The target was the chemotaxis protein CheW from Gammaproteobacteria.

Target sequence: MDEPIKNCWSTIGVWGTEEEKCPRLEEVLHCRNCEVYSNAGRSLLSRAIPEDYQDYWTSLLAKEKIRKSHDSTSVVVFRLGDEWLGLPTITIKEISEIRPVHGIPNSQSLVVKGLVNVRGELKLWVSMGRLLSVDKGGDTGTSALRKSFLERLVIFVKNGEQFVFPVSEVIGTHRIWKENIREVPATAANSIYSHLTGLFELEGRHVGLLDPELLFNSLQRNLV

Starting minibinder sequence: DIEEQLLDLFLDVDDDDPDGIESALKLAKFMLEELVRSGNYEEAEIFVNALSFFIQEIIDNYDIDIDSFNDVLGRIREIAEEVESFQ

Folding the sequences together gives this model.
């Protein structure tokens, strides 16, 4: 047999030192776009793991799928200014690093602040803080630097439309039992509360669960 | 529990929804990136092992063209190699 070059990406590919380059680069432009590279990645992820670990996961998956799917919801939790908020995970396409924002000339919107390029697609960059009337958090020297390092872009998707917004930090995805989601107090009269499905606690934080429909409708209203 | 957080990403995703699967993989990639960035390599290794099982389950049981996820899978592989080099 022998055979094609093993680990071609490190020899004749983009990371290789060979003078003769892989002919596939003319089509894929970079080994990250090549099926050979991707297939090798899947092989690395399919590693030998002890049988008792496999049995543990199989059992856990079966039990948790039945129990969790009826009584809980998965939420991405993030901080906007000093407010902790969440969105159902199913409405989040991606969380990424901060990217340059390109302004929109003559825009009158206080919410739509620009465009961001995500892998060749221009998406609306919106200020969730302005939409929800959330003030910026306080800044100090070391604290301000740490907060800037934690910033991320969140891509919200609803009704086939995408909106990108910066958040101060993301603490990941969490499964929240529906019985632990409390109603928003009727006397609350701020913009955040008018967009919530409810409230819950997570690791000492009071988190407002955003209603994706209310959020989408508010975003749509502010495009003009 | 990092393993349970990973489970939760895929629990609500339908097995015939390639966009939902892609989003779950991108969120898993983000979680793995955060573990590495914070220096939590032991937890990152646990996460990589669990993610490998879920990806293999998708390949084996979901009649979906796995090649449509090449970008996110390639990135996950690169991070997994970084994690392996620290063990």
């Amino acid at each position: 047999m022998d055979e094609p070059i093993k680990n071609c990406w490190s020899t004749i590919g983009v990371w290789g030192t060979e003078e003769e380059k892989c002919p596939r680069l003319e089509e894929v432009l970079h080994c990250r776009n090549c099926e050979v590279y991707s297939n090798a990645g899947r092989s690395l992820l399919s590693r030998a793991i002890p049988e008792d670990y496999q049995d543990y996961w199989t059992s856990l998956l079966a039990k948790e799928k039945i129990r969790k799917s009826h009584d809980s919801t998965s939420v991405v939790v993030f901080r906007l200014g000093d407010e902790w908020l969440g969105l159902p995970t199913i409405t989040i396409k991606e969380i990424s690093e901060i990217r340059p924002v390109h302004g929109i000339p003559n825009s009158q919107s206080l919410v739509v602040k620009g465009l961001v390029n995500v892998r060749g697609e221009l998406k609306l960059w919106v200020s969730m803080g302005r939409l929800l009337s959330v003030d910026k958090g306080g800044d100090t020297g070391t604290s301000a630097l740490r907060k800037s390092f934690l910033e991320r872009l969140v891509i919200f998707v609803k009704n086939g439309e995408q909106f990108v917004f910066p958040v101060s930090e993301v603490i990941g995805t969490h499964r929240i039992w529906k019985e632990n989601i409390r109603e928003v107090p009727a006397t609350a009269a701020n913009s955040i509360y008018s967009h919530l499905t409810g409230l819950f606690e997570l690791e000492g934080r009071h988190v407002g669960l955003l209603d994706p429909e209310l959020l989408f409708n508010s975003l749509q209203r502010n495009l003009v | 529990d990092i393993e349970e957080q990973l489970l939760d990403l895929f629990l609500d995703v339908d097995d015939d929804d390639p966009d939902g699967i892609e989003s779950a993989l991108k969120l898993a990639k983000f979680m793995l990136e955060e573990l590495v960035r914070s220096g939590n390599y032991e937890e990152a290794e646990i996460f990589v092992n669990a993610l490998s099982f879920f990806i293999q389950e998708i390949i084996d049981n979901y009649d979906i063209d796995i090649d449509s996820f090449n970008d996110v899978l390639g990135r996950i592989r690169e991070i997994a190699e970084e994690v392996e080099s620290f063990q």

All structures and outcomes described here were computed predictions rather than measurements.

The first variant changed the binder from S to Q at position 23, F to W at 53, N to S at 70 and R to M at 77. Predicted binding was reduced, so the starting design remained the template, the best design so far. The bulkier W53, in helix 3, exchanged target Y53 for W57, while the shorter S70 lost a hydrogen bond to target S38. Binder D8 also lost its salt bridge to target K68.

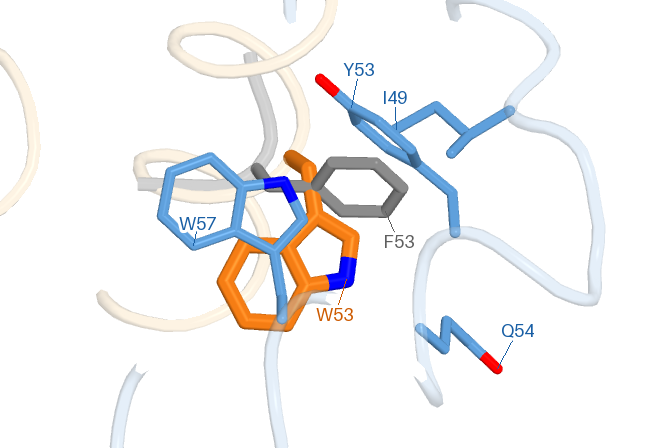
F to W at position 53 beside target I49, Y53, Q54 and W57, with the old side chain gray, the new one orange and target residues blue. Only one of the repeated predictions is pictured each time, with dashes for its possible hydrogen bonds; the description keeps to bonds found in a majority of the models.

Changing Q to M at position 5, L to M at 9 and N to L at 70 made the modelled interaction much weaker. The binder shifted, and M9 only grazed target T173, against which leucine had rested. L70, in helix 4, could not replace asparagine's hydrogen bond to target S38 and made no lasting contact.

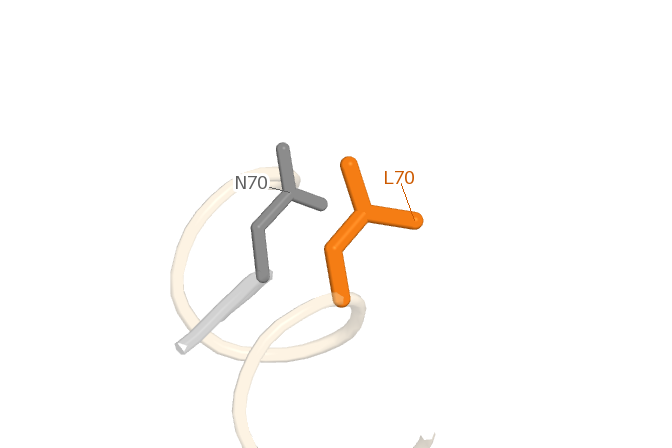
N to L at position 70, with the old binder laid onto the new pose.

The next variant carried L to A at position 9, S to E at 23, R to L at 37 and N to S at 70. It underperformed severely in silico. It could not be placed reliably on the target, so contacts offered no explanation, although it again replaced binder L9 and N70.

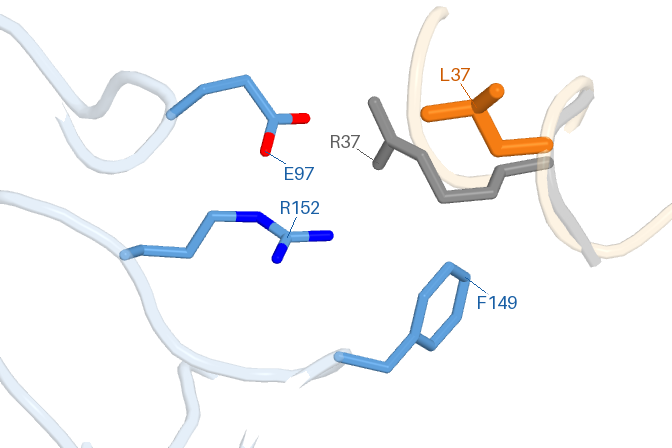
R to L at position 37, laid onto the earlier pose, near target E97, F149 and R152.

E to D at position 4, F to Y at 30 and V to A at 48 were together predicted to impair binding. Y30, in helix 2, kept phenylalanine's contacts with target I95 and V170 but not R152, and its hydroxyl may have suited this nonpolar patch poorly. Binder A48 lost a marginal contact with target R47.

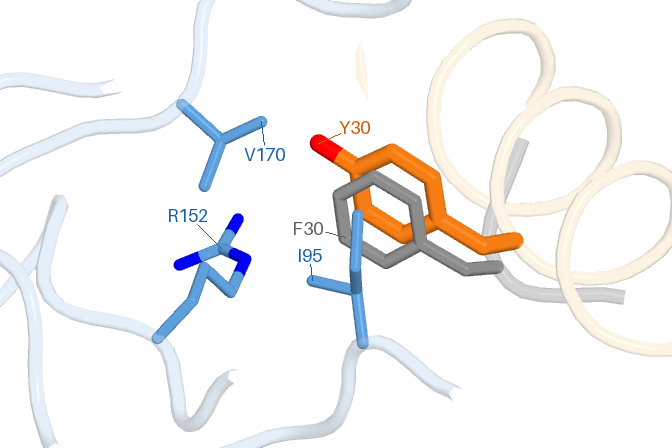
F to Y at position 30 with target I95, R152 and V170.

With L to F at position 7, K to N at 26 and R to Q at 77, predicted binding was improved, and this variant became the template. In helix 1, F7 extended an aromatic ring to target W57 while keeping L61. N26 gave up a salt bridge to target E94, but hydrogen-bonded to the backbone of K93 and removed a positive charge near R119. Q77 bonded to the backbone of target L44. Any of these could have contributed.

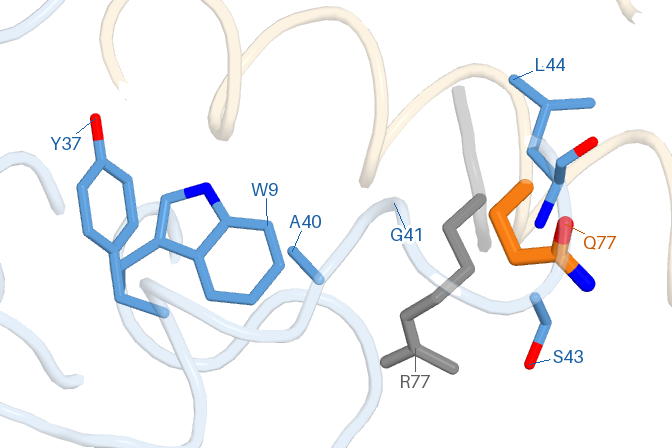
R to Q at position 77 near target A40, G41, S43 and L44.

Changing F to I at position 30, A to V at 50 and F to I at 54 greatly reduced predicted binding. No dependable binding mode emerged. The binder had lost the rings lying against target I95, V170 and W57, and the new β-branched residues may also have strained its helices.

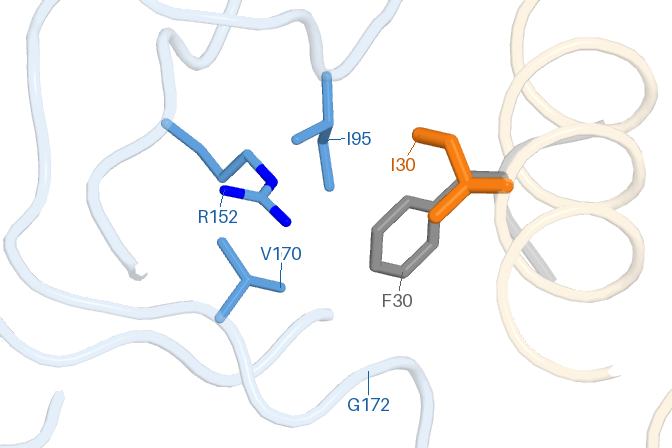
F to I at position 30 near target I95, R152, V170 and G172.

A variant with E to D at position 34, S to E at 52, I to V at 59 and L to R at 73 underperformed in silico. The shortened D34 lost its salt bridge to target R152, and V59 no longer reached target L45. Binder E52 formed a salt bridge with target R47 in place of serine's bond to the L44 backbone, which apparently did not offset the losses.

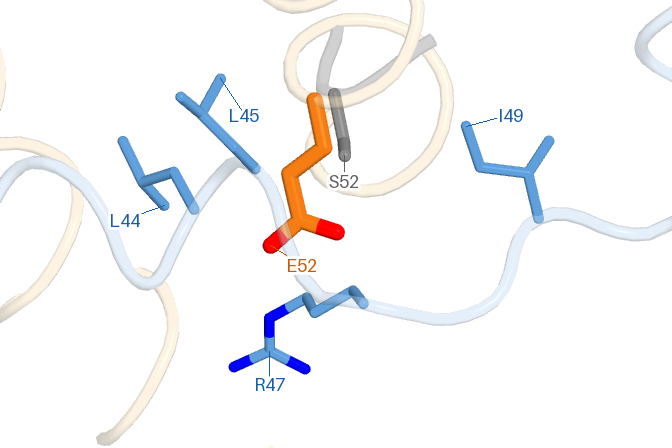
S to E at position 52 with target L44, L45, R47 and I49.

Q to K at position 56 and G to A at 74 left predicted binding essentially unchanged, and neither was retained. K56, in helix 3, preserved glutamine's hydrogen bonds to the backbone of target L45 and R47. The methyl group of A74 met target Y37, without a clear net benefit.

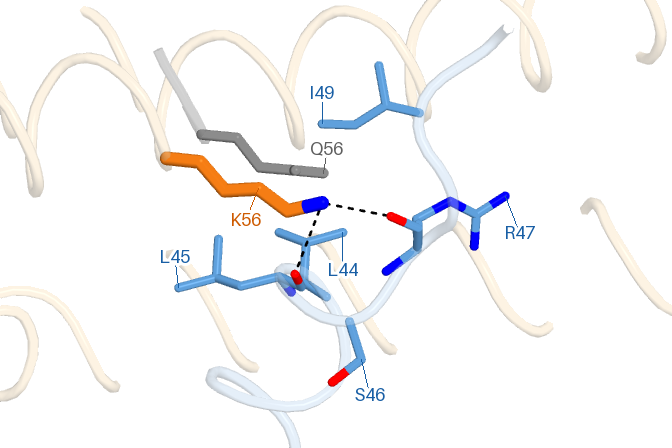
Q to K at position 56 beside target L44, L45, S46 and R47.

The modelled interaction became far weaker with F to M at position 30, Q to L at 56 and E to H at 78. M30 touched target I95 but not V170, and the nonpolar L56 stayed against target L45 without the backbone hydrogen bonds. H78 bonded to target N7, while binder E34 lost its salt bridge to R152.

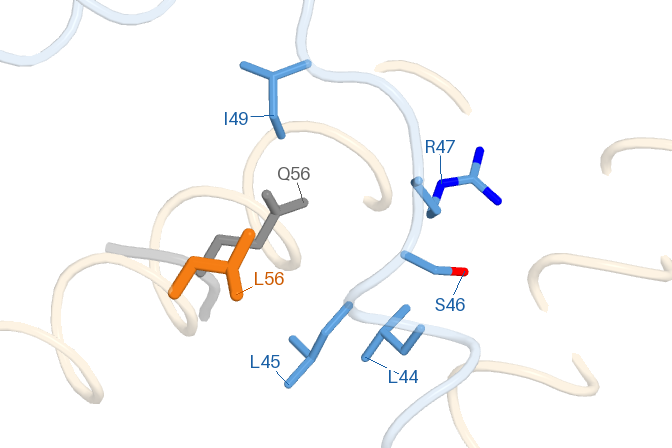
Q to L at position 56 beside target L44, L45, S46 and R47.

After E to D at position 3 and L to M at 27, predicted binding was about the same, and the template was kept. D3 moved its hydrogen bond from target Y53 to Y56. The flexible M27 left target T89 and spread over V76, I92, E94, I95 and T173, so broader contact did not necessarily mean a better design.

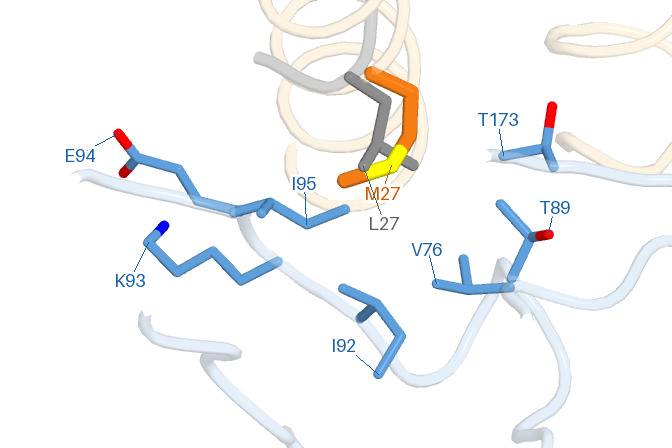
L to M at position 27 among target V76, T89, I92, I95 and T173.

The variant with S to Y at position 23 and E to Y at 57 outperformed the template in silico and replaced it. In helix 2, serine had touched only target K93, whereas Y23 also reached I92 and V157. In helix 3, glutamate had merely brushed target Q54, whereas Y57 lay against T58 and L61. Both rings plausibly covered nonpolar surface that the smaller, polar residues had left open.

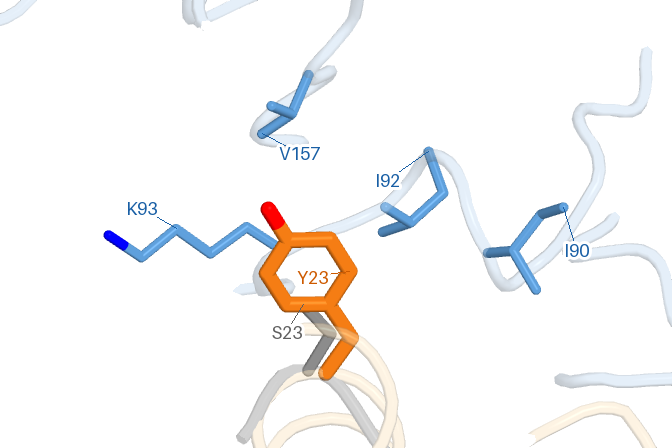
S to Y at position 23 with target I90, I92, K93 and V157.

Changing L to I at position 11, S to A at 52, Y to W at 62 and G to A at 74 strengthened the modelled interaction, giving a new template. I11, at the end of helix 1, added contact with target S69 and a backbone hydrogen bond with K65. A74 nestled against target W9 and Y37, although this change had brought no clear gain alongside K56. W62, like the tyrosine, scarcely met the target. Binder positions 52 and 56 lost their bonds to the target backbone, suggesting that these were dispensable here.

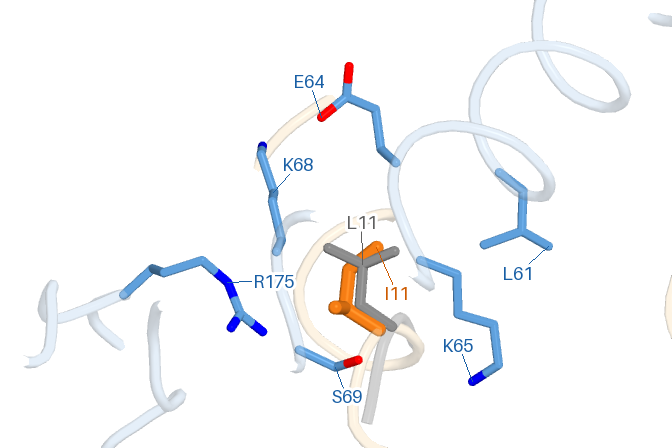
L to I at position 11 with target K65, K68, S69 and R175.

F to Q at position 30, A to L at 52 and Q to L at 56 were predicted to impair binding substantially. The polar Q30 kept target I95 but lost V170. The larger L52 moved from target R47 to L44, and L56 rested on L45. Binder F10 and I11 also lost their backbone bonds to target K65.

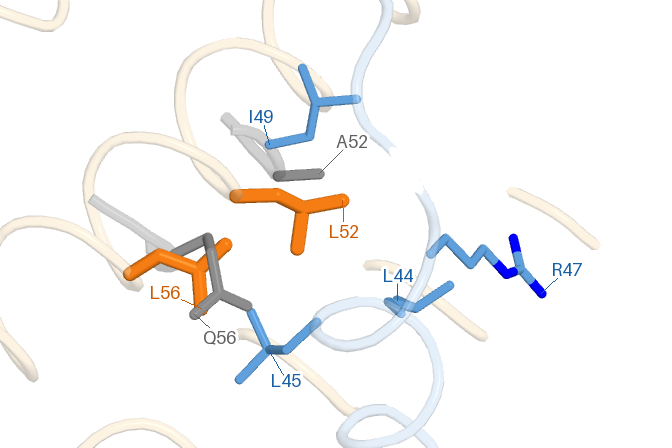
A to L at position 52 and Q to L at 56 near target L44, L45, R47 and I49.

Predicted binding fell sharply with F to E at position 30, A to P at 52, F to V at 53 and E to L at 78. E30 gained a salt bridge to target R152 but lost V170, and L78 forfeited hydrogen bonds to target W9 and S10. V53 kept its partners with a smaller side chain, while proline may have distorted helix 3.

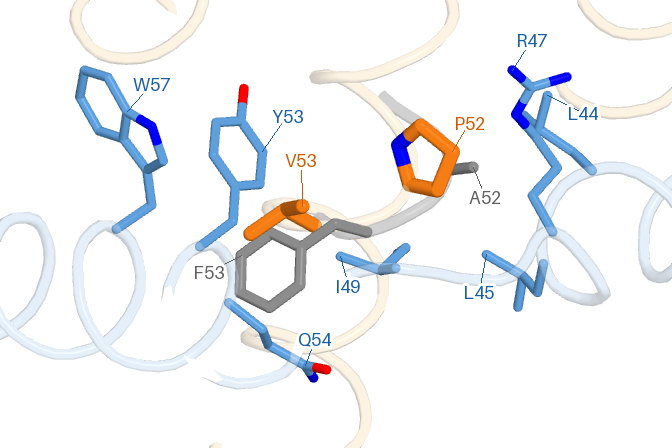
F to V at position 53 and A to P at 52 near target L44, R47, I49, Y53 and W57.

Changing F to Q at position 30, F to V at 54, Q to M at 77 and E to M at 81 also gave a much weaker modelled interaction. Q30 again missed target V170. V54, M77 and M81 made no stable target contacts, giving up those with L61, with A40 and S43, and with N7, respectively.

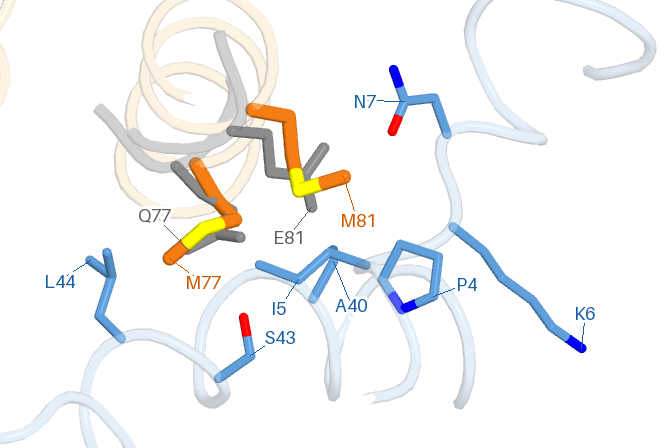
Q to M at position 77 and E to M at 81 near target N7, A40, S43 and L44.

The best design was therefore the template that introduced I11, with far better predicted binding than the start. It had accumulated F7, I11, Y23, N26, A52, Y57, W62, A74 and Q77.

Final sequence: DIEEQLFDLFIDVDDDDPDGIEYALNLAKFMLEELVRSGNYEEAEIFVNALAFFIQYIIDNWDIDIDSFNDVLARIQEIAEEVESFQ

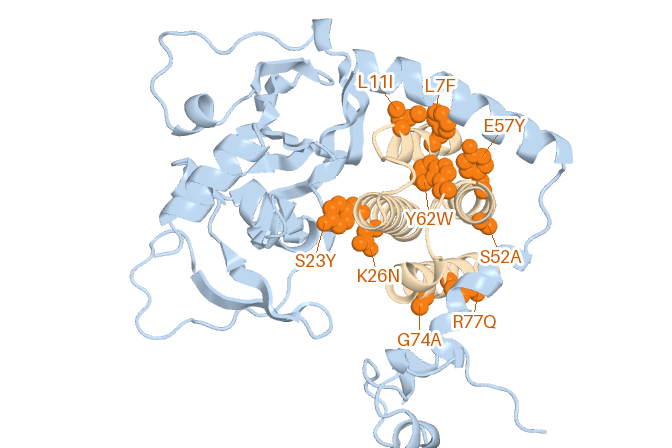
The final complex, with the target pale blue, the binder pale orange and side chains differing from the start as orange spheres.

The predictions favored aromatic binder residues on the target's nonpolar surfaces: F7, F53, F54 and Y57 along the helix bearing W57 and L61, Y23 against I92 and V157, and F30 across I95 and V170. Every variant replacing F30 underperformed, although each carried other changes too. Aliphatic residues suited binder position 11, near target K65, and positions 55 and 59, against L45, while alanine fitted at 52 and 74.

Around these contacts, the favored design paired acidic binder residues with target arginines: D8 and D12 with R175, E34 with R152, E45 with R47, D67 with R42 and D71 with R32. Neutral amides suited binder positions 26, 70 and 77, and E78 and E81 supplied hydrogen bonds to target N7, W9 and S10. With the caution that no change was tested alone, the predictions argued against shrinking the aromatic residues, shortening E34, making the polar face of helix 4 hydrophobic, or trading nonpolar packing for a new salt bridge.